# Mutational analysis of a minibinder against a bacterial DUF6036 domain-containing protein

The starting design is a 64-residue minibinder that lays its first strand alongside a strand of the target, a bacterial DUF6036 domain-containing protein. All structures and binding effects described here are computed predictions, not measurements.

Target sequence: MRTRNPSLPADFVDLLAAFADADVRYLVVGGYAVGFHDRPRTTKDLDLFLDADRENMRRACDALRMFGVPESIVVDLDAATPEEIVWLGVPPLRVDFLQSMKGASFGDAWERRVVAEWEGVSVNIVSLDDLIEAKRAAGRPQDLVDMQNLERARLLRGG

Starting design: RLPFAEDPEAEPLVAADGEPVPARRFQIVDDDDNDDPDTVTVRYVSRKTGETVTQRVPYELVSF

This is the structural model for those sequences.
């Protein structure tokens, strides 16, 4: 099997390690999740779907403070509604924090998650099925291309 | 060191015309009038004016 362990910038590895250490519940979605399930592709930003539960958000914000994220950004994340996206950094080292995903609640997606090891860090990745449904629900042409590629990948696994 | 390149005034999201979007927090919204597959409509509170703004941004910047 070809590796599905992308080469990550050190800052992303350190962030994921910080969240693991703080017991932050998150799922990798977006381009890195597509690359994990289908084939490696561009790695311009890291997309993290956070559990919107207030205790989890407190843990995430505290972890970001310890990590060295400016307080103004942490305040934005803490104040964000579940429908809002907050970003950290700039390309090629941008992280996007989401609190919702089309097609699945966090709790259901969490239970179906795939756990992988990237650069020695245990990471939580959205399931192939949930990623397919998120792309279907988003419905833009590129989302549907991603969906079709993911459906093909699922078929090749026999399942 | 700061673990990410971070400028308090950095605005990594840009409008479809390439101008910086003055926000670090935004919502993707449905826009029935947007038939451009290369853009997504977002809503945010402008850091410059305090006003709520709805505008289109390149899809690749917010695809998840």
């Amino acid at each position: 099997m070809r590796t599905r362990n992308p080469s990550l910038p050190a800052d992303f590895v350190d962030l994921l390690a910080a969240f693991a250490d703080a017991d932050v519940r998150y799922l990798v979605v977006g381009g890195y999740a597509v690359g994990f399930h289908d084939r490696p592709r561009t790695t311009k930003d890291l997309d993290l779907f956070l559990d919107a539960d207030r205790e989890n958000m407190r843990r995430a914000c505290d972890a970001l403070r310890m990590f060295g994220v400016p307080e103004s950004i942490v305040v934005d994340l803490d104040a964000a509604t579940p429908e809002e996206i907050v970003w950290l950094g700039v390309p090629p080292l941008r992280v996007d924090f989401l609190q919702s995903m089309k097609g699945a609640s966090f709790g259901d997606a969490w239970e179906r998650r795939v756990v992988a090891e990237w650069e020695g860090v245990s990471v939580n990745i959205v399931s192939l099925d949930d990623l397919i449904e998120a792309k279907r629900a988003a419905g833009r042409p590129q989302d549907l291309v991603d969906m079709q590629n993911l459906e093909r990948a699922r078929l090749l696994r026999g399942g | 060191r700061l673990p990410f390149a971070e400028d308090p005034e950095a605005e990594p999201l840009v409008a479809a015309d390439g101008e910086p979007v003055p926000a670090r927090r935004f919502q993707i919204v449905d826009d029935d009038d947007n038939d451009d597959p290369d853009t997504v409509t977002v809503r945010y509170v402008s850091r410059k004016t305090g006003e709520t703004v709805t505008q289109r941004v390149p899809y690749e910047l917010v695809s998840f």

At the centre, binder R24 and F26 form backbone hydrogen bonds with target W87 and I85, respectively. Near the binder's N-terminus, F4 occupies a largely hydrophobic patch that includes target F12, L15, F67 and L88. Toward the C-terminus, binder Y59 meets target R140, Q142 and D143, while binder F64 rests against target I85 and L98.

Each variant carries mutations in the binder and is compared with the reference, the best design so far, from which it is made.

## 1. P12->Y and E60->Q

The loop mutations P12->Y and E60->Q leave predicted affinity about the same. Tyrosine lies against target W87 as proline does, and position 60 remains without a lasting partner. Binder L13 loses its own contact with that tryptophan, so the larger ring appears to bring no net gain. The starting design remains the reference.

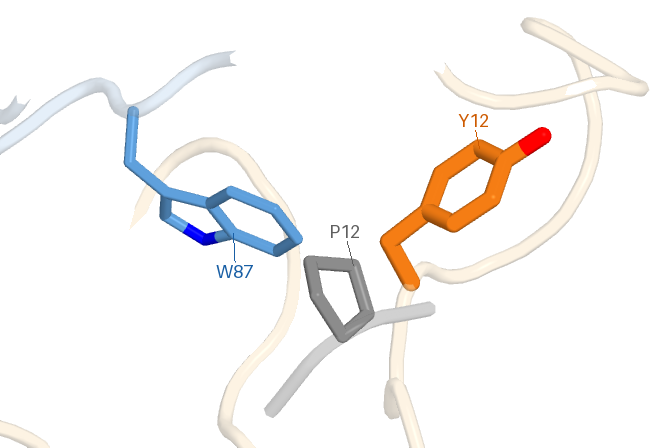
P12->Y beside target W87, with the old binder laid onto the new pose, the old side chain gray, the new one orange and the target residue blue. Each close-up shows one of several predicted models, with close polar atoms joined by dashes; the text follows the consensus of the predictions, so the two can differ.

## 2. E6->Y and Q27->K

With E6->Y and Q27->K, the variant is predicted to bind about as tightly as the reference. In the N-terminal loop, tyrosine keeps the contact with target P70 but not I73. On the first strand, lysine meets target E83 and E84 as glutamine does, forming no salt bridge despite its complementary charge. Neither mutation is kept.

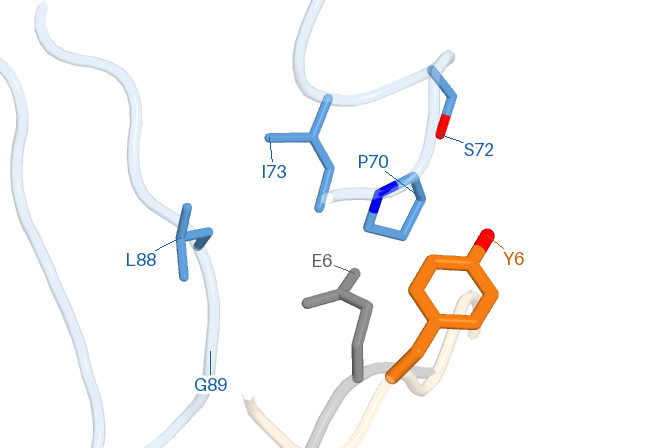
E6->Y with target P70, S72 and I73.

## 3. A5->E and Q27->K

Pairing A5->E with Q27->K has little effect on predicted binding. Loop position 5 only grazes target V90 with either side chain, which may explain why a charge is tolerated. Lysine again preserves the contacts with target E83 and E84, and the reference stands.

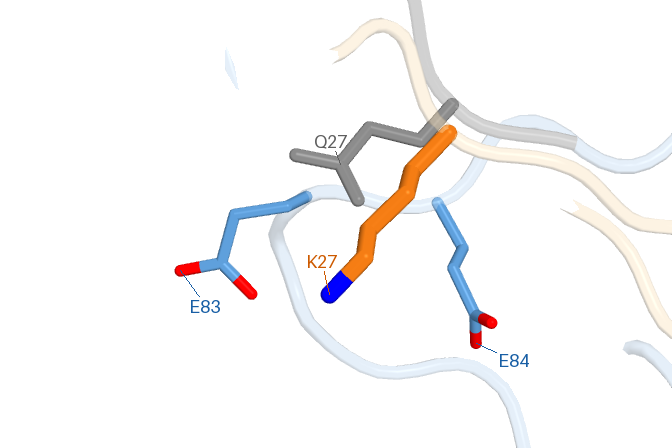
Q27->K beside target E83 and E84.

## 4. E6->K and R25->K

E6->K and R25->K give an about equally good predicted binder. Position 6 lets go of target P70 and I73. On the first strand, lysine loses arginine's contacts with target D76 and A80 but retains the salt bridge to E84, suggesting that a positive charge suffices here. The pair is not adopted.

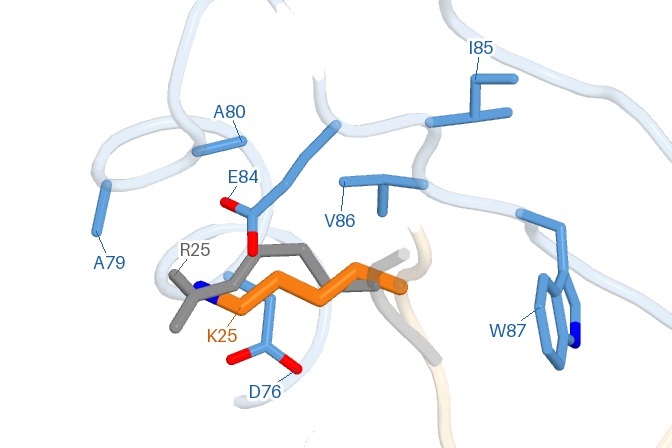
R25->K with target D76, A80, E84 and V86.

## 5. E11->A and L61->F

Predicted affinity holds steady after E11->A and L61->F. Loop position 11 has no persistent target partner before or after. Position 61, in the C-terminal loop, hydrogen-bonds to target R94 through its backbone, which phenylalanine supplies just as leucine does. The reference is unchanged.

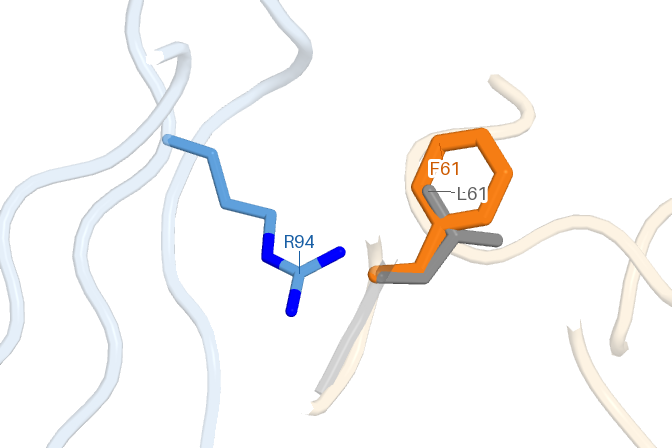
L61->F beside target R94.

## 6. R24->P and F26->W

The variant carrying R24->P and F26->W is less likely to bind, by the model, and is dropped. In the reference, these residues pair with the target backbone and cover target I73, I85 and W87. The variant cannot be placed reliably, so its contacts are unknown. Proline may disturb the pairing, or tryptophan may crowd it; the effects cannot be separated.

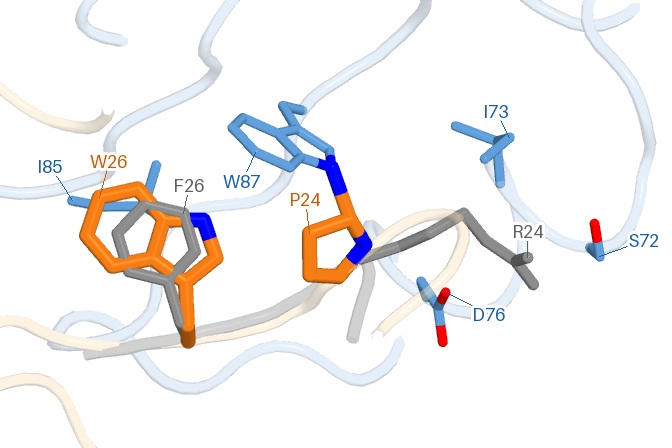
R24->P and F26->W with target I73, I85 and W87.

## 7. R1->E and L61->I

R1->E with L61->I is predicted to leave binding essentially unchanged. Reversing the N-terminal charge removes the salt bridge to target D11, which appears dispensable in this setting. Isoleucine preserves the backbone bond to target R94. Neither mutation carries forward.

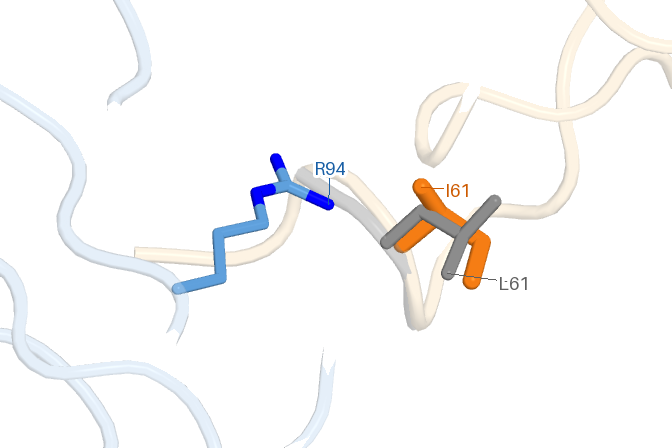
L61->I beside target R94.

## 8. A23->K and I28->L

Together, A23->K and I28->L make a poorer predicted binder. In the reference, binder A23 sits in a loop at the edge of target W87, and binder I28 leans on target I85 from the first strand. No dependable pose emerges for the variant, which is discarded. Losing a β-branched residue could destabilize the strand, but the lysine may equally be responsible.

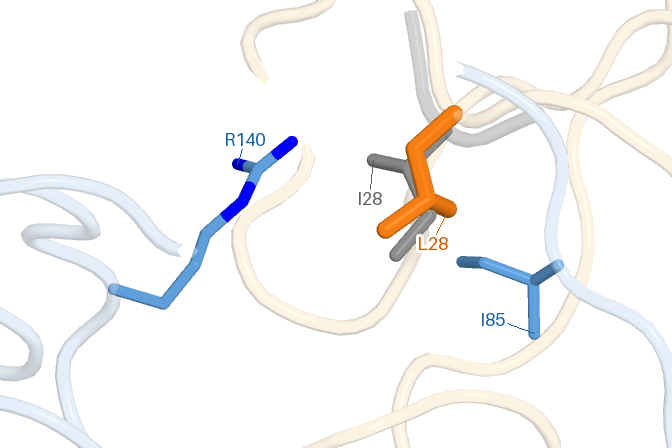
I28->L with target I85 and R140.

## 9. R25->K and L61->Y

Combining R25->K and L61->Y yields much the same predicted affinity. Lysine again holds the salt bridge to target E84, and tyrosine keeps the backbone bond to target R94. Contacts change elsewhere, including a new hydrogen bond from binder D38 to target Q142, without displacing the reference.

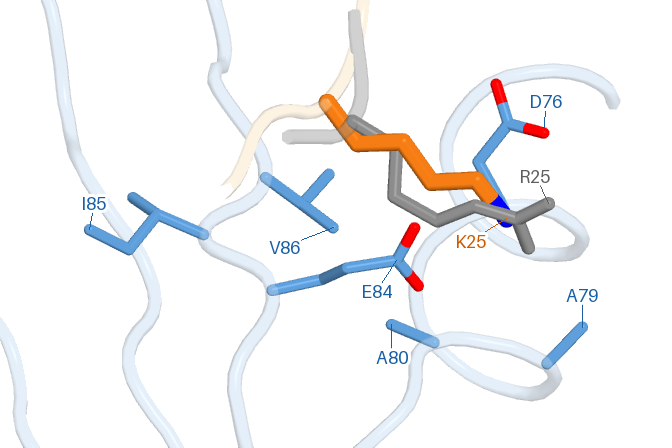
R25->K among target D76, A80, E84 and V86.

## 10. Y59->K and L61->K

Y59->K and L61->K are predicted to impair binding. Binder Y59 lies in a loop against target R140, Q142 and D143, hydrogen-bonding to the aspartate, whereas lysine merely brushes target P141. Position 61 keeps its backbone bond, making the lost tyrosine the likelier cause, although added positive charge near target R94 could contribute. Both are set aside.

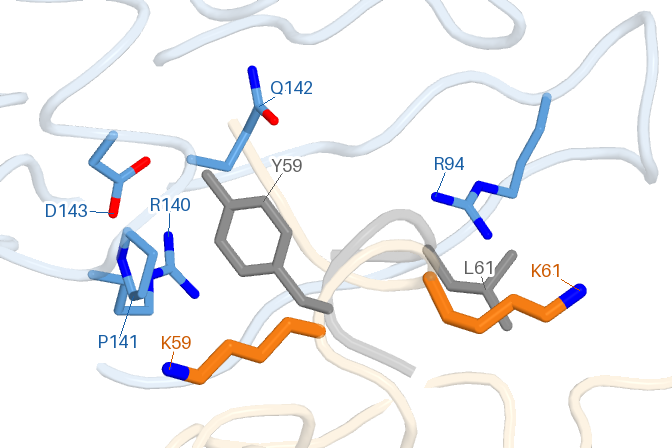
Y59->K and L61->K with target R94, R140, P141 and D143.

## 11. F4->I and A10->E

With F4->I and A10->E, the variant is predicted to bind far more tightly and becomes the reference. Position 4 leaves target F12, L15 and F67 for V69 and P70, while staying against L88. Binder L2 now meets target F67 and forms a backbone hydrogen bond to target D11. Loop position 10 loses its faint contact with target V90.

The smaller side chain may let the N-terminal loop settle differently, sharing the hydrophobic surface between two residues. Neither mutation is tested alone, so the gain belongs to the pair.

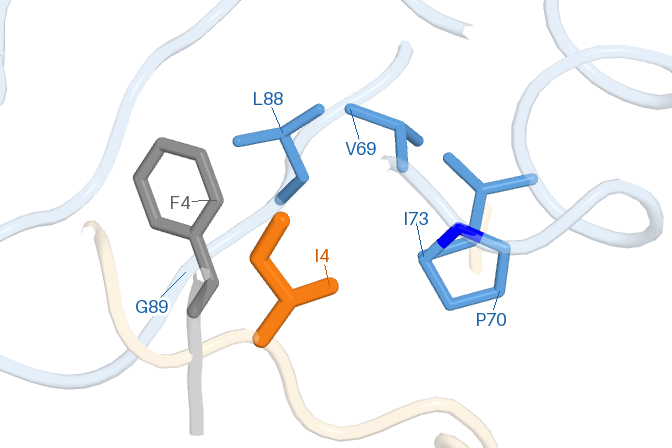
F4->I with target V69, P70 and L88, the old binder laid onto the new pose.

## 12. E11->L and L61->F

Predicted affinity is lower with E11->L and L61->F, and neither is retained. Leucine turns a glancing approach to target W87 into a full contact, while phenylalanine keeps the backbone bond to target R94. Binder P12 gains contacts around the tryptophan as binder L13 loses its own. These exchanges do not clearly explain the decline.

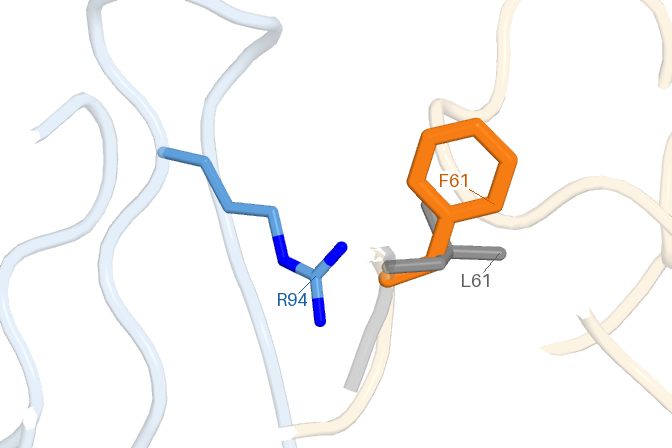
L61->F next to target R94.

## 13. E6->Y and Y59->R

E6->Y and Y59->R produce a far poorer predicted binder. In the current reference, binder E6 hydrogen-bonds to target S72; tyrosine loses that bond and scarcely reaches target P70. Arginine at position 59 gives up target Q142 and D143 and brings a like charge close to target R140. The pose shifts, and binder L2 releases target D11. Repulsion and lost hydrogen bonds plausibly both contribute, and the reference stays.

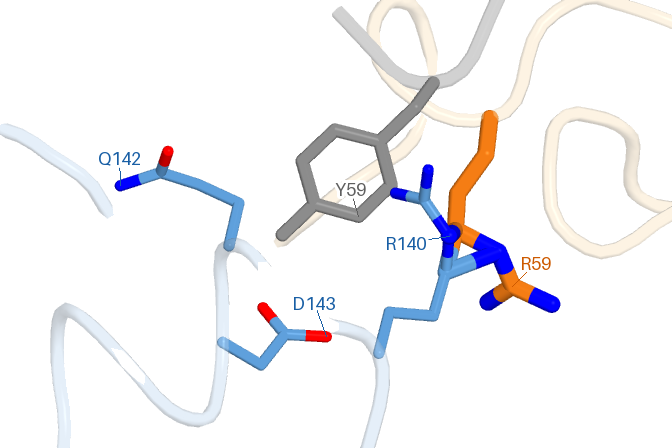
Y59->R with target R140, Q142 and D143.

## 14. E11->G and Q27->R

E11->G and Q27->R are predicted to improve binding, and both enter the reference. Glutamine now reaches only target E83, whereas arginine spans E83 and E84, an acidic pair suited to its long, positive side chain. Glycine makes little contact itself but may let its loop adjust: binder P8 and P12 settle against target W87, and binder A5 gains a backbone bond with target G89. Either mutation could account for the gain.

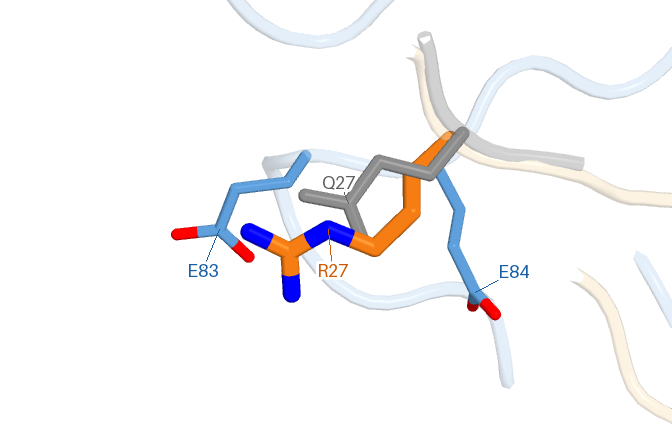
Q27->R beside target E83 and E84.

## 15. A5->R and F26->Q

After A5->R and F26->Q, the design is far less likely to bind, by the model. In the reference, binder A5 bonds to the backbone of target G89, and binder F26 covers target I85 and W87. The variant has no trustworthy placement and is dropped. Polar glutamine is probably a poor match for that hydrophobic surface, though arginine may also disrupt the N-terminal loop.

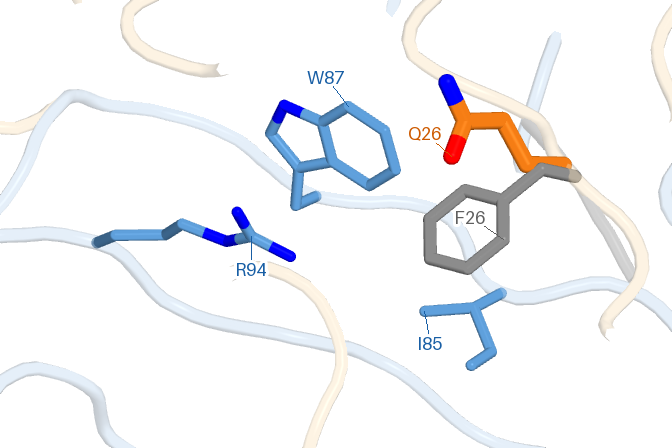
F26->Q with target I85, W87 and R94.

## 16. P3->Y and I4->F

Predicted affinity is higher with P3->Y and I4->F, making this variant the reference. Position 3 gives up its backbone bond with target V90, and its tyrosine only skims the surface. The restored phenylalanine keeps isoleucine's contacts with target V69 and P70 and adds G68 and L88. It also takes over from binder A5 in bonding to the backbone of target G89, while binder R1 forms a salt bridge with target D11.

Phenylalanine thus sits differently than in the starting design, suggesting that its value depends on the surrounding loop.

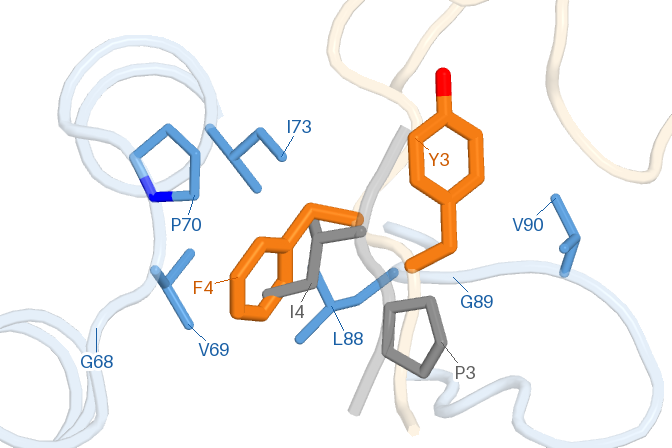
I4->F and P3->Y with target V69, P70, L88, G89 and V90.

## 17. F4->L and R24->P

The variant with F4->L and R24->P is predicted to bind far more weakly and is not kept. Leucine retains only a marginal contact with target P70 and loses the bond to G89. Proline keeps a backbone bond with target W87 and touches I73, but lacks arginine's further hydrogen bonds and its reach to target D76 and V86. Both smaller residues appear to leave useful surface uncovered.

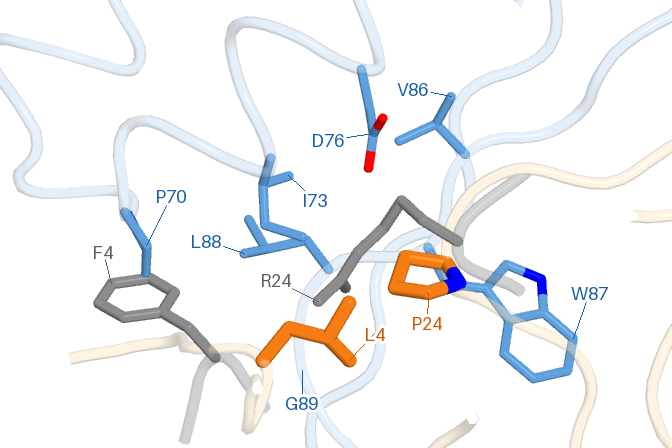
R24->P and F4->L with target P70, I73, D76, W87 and G89.

## 18. A5->L and R24->S

A5->L and R24->S are predicted to impair binding severely. Position 5 moves from target W87 to V90, and neighbouring binder F4 loses its bond to target G89. Serine maintains backbone pairing with target W87 and hydrogen-bonds to D76, but loses arginine's side-chain contacts across target I73, V86 and W87. A short polar residue may therefore be insufficient, although the altered loop could share the blame. The reference is retained.

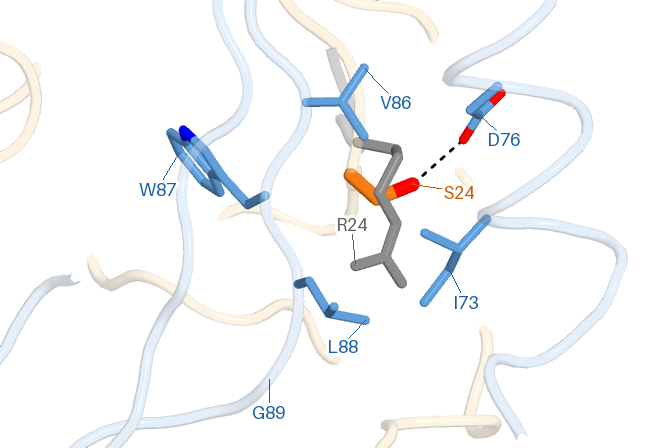
R24->S with target I73, D76, V86 and W87.

## 19. E6->Y and V40->F

E6->Y with V40->F makes the design much less likely to bind, by the model. In the reference, binder E6 engages target P70 and S72, and binder V40, on the second strand, touches target R140. The variant's pose is too uncertain to interpret. Phenylalanine might crowd the interface or the binder's fold, and tyrosine might again forfeit the serine hydrogen bond. Neither is adopted.

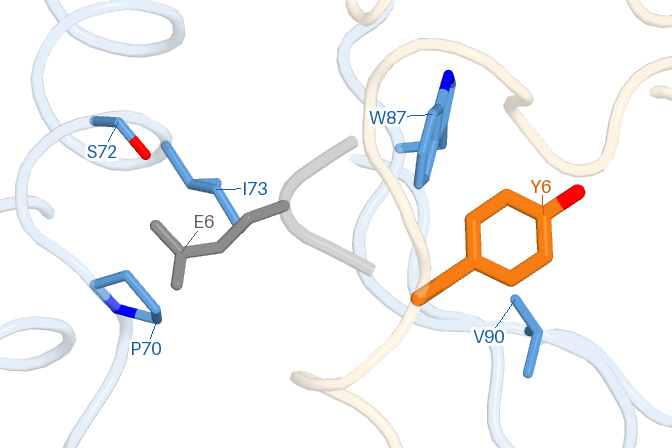
E6->Y near target P70, S72 and I73, with the variant laid onto the earlier design's pose.

## Final design and interface preferences

Variant 16 is the best overall and a far better predicted binder than the starting design. It carries P3->Y, A10->E, E11->G and Q27->R, with position 4 returned to phenylalanine.

Final design: RLYFAEDPEEGPLVAADGEPVPARRFRIVDDDDNDDPDTVTVRYVSRKTGETVTQRVPYELVSF

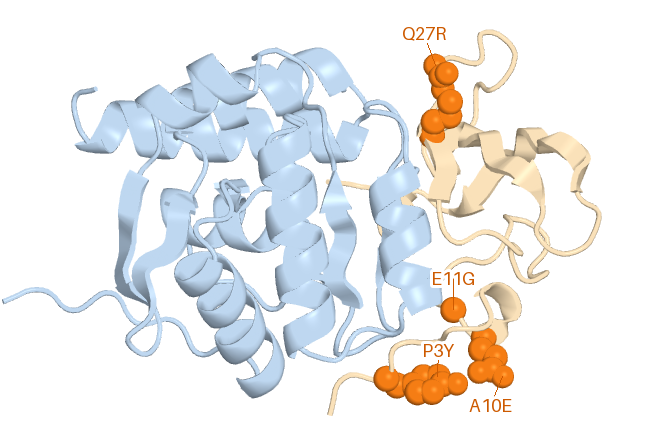
The whole final complex, with the target pale blue, the binder pale orange and side chains that differ from the start shown as orange spheres.

Because mutations come in pairs, preferences at single positions are inferences. At the centre, the predictions favor backbone pairing with target I85 and W87, reinforced by a long arginine at binder position 24, phenylalanine at 26 and isoleucine at 28. Positive side chains at binder positions 25 and 27 suit the target's acidic E83 and E84. Lysine is tolerated at both, but at 27 only arginine accompanies a gain.

In the binder's N-terminal loop, the predictions favor leucine at 2 and, depending on context, phenylalanine or isoleucine at 4 against target V69 and P70. Alanine at binder position 5, glutamate at 6 and glycine at 11 fit the final arrangement. On the other flank, they favor binder Y59, whose ring and hydroxyl suit target R140 and D143, with a compact valine at binder position 40. Binder position 61 acts through its backbone and keeps that bond with varied side chains.

The predictions argue against proline or serine at binder position 24, glutamine or tryptophan at 26, added bulk at 40, tyrosine at 6 once the bond to target S72 has formed, and a positive charge at binder position 59 beside target R140.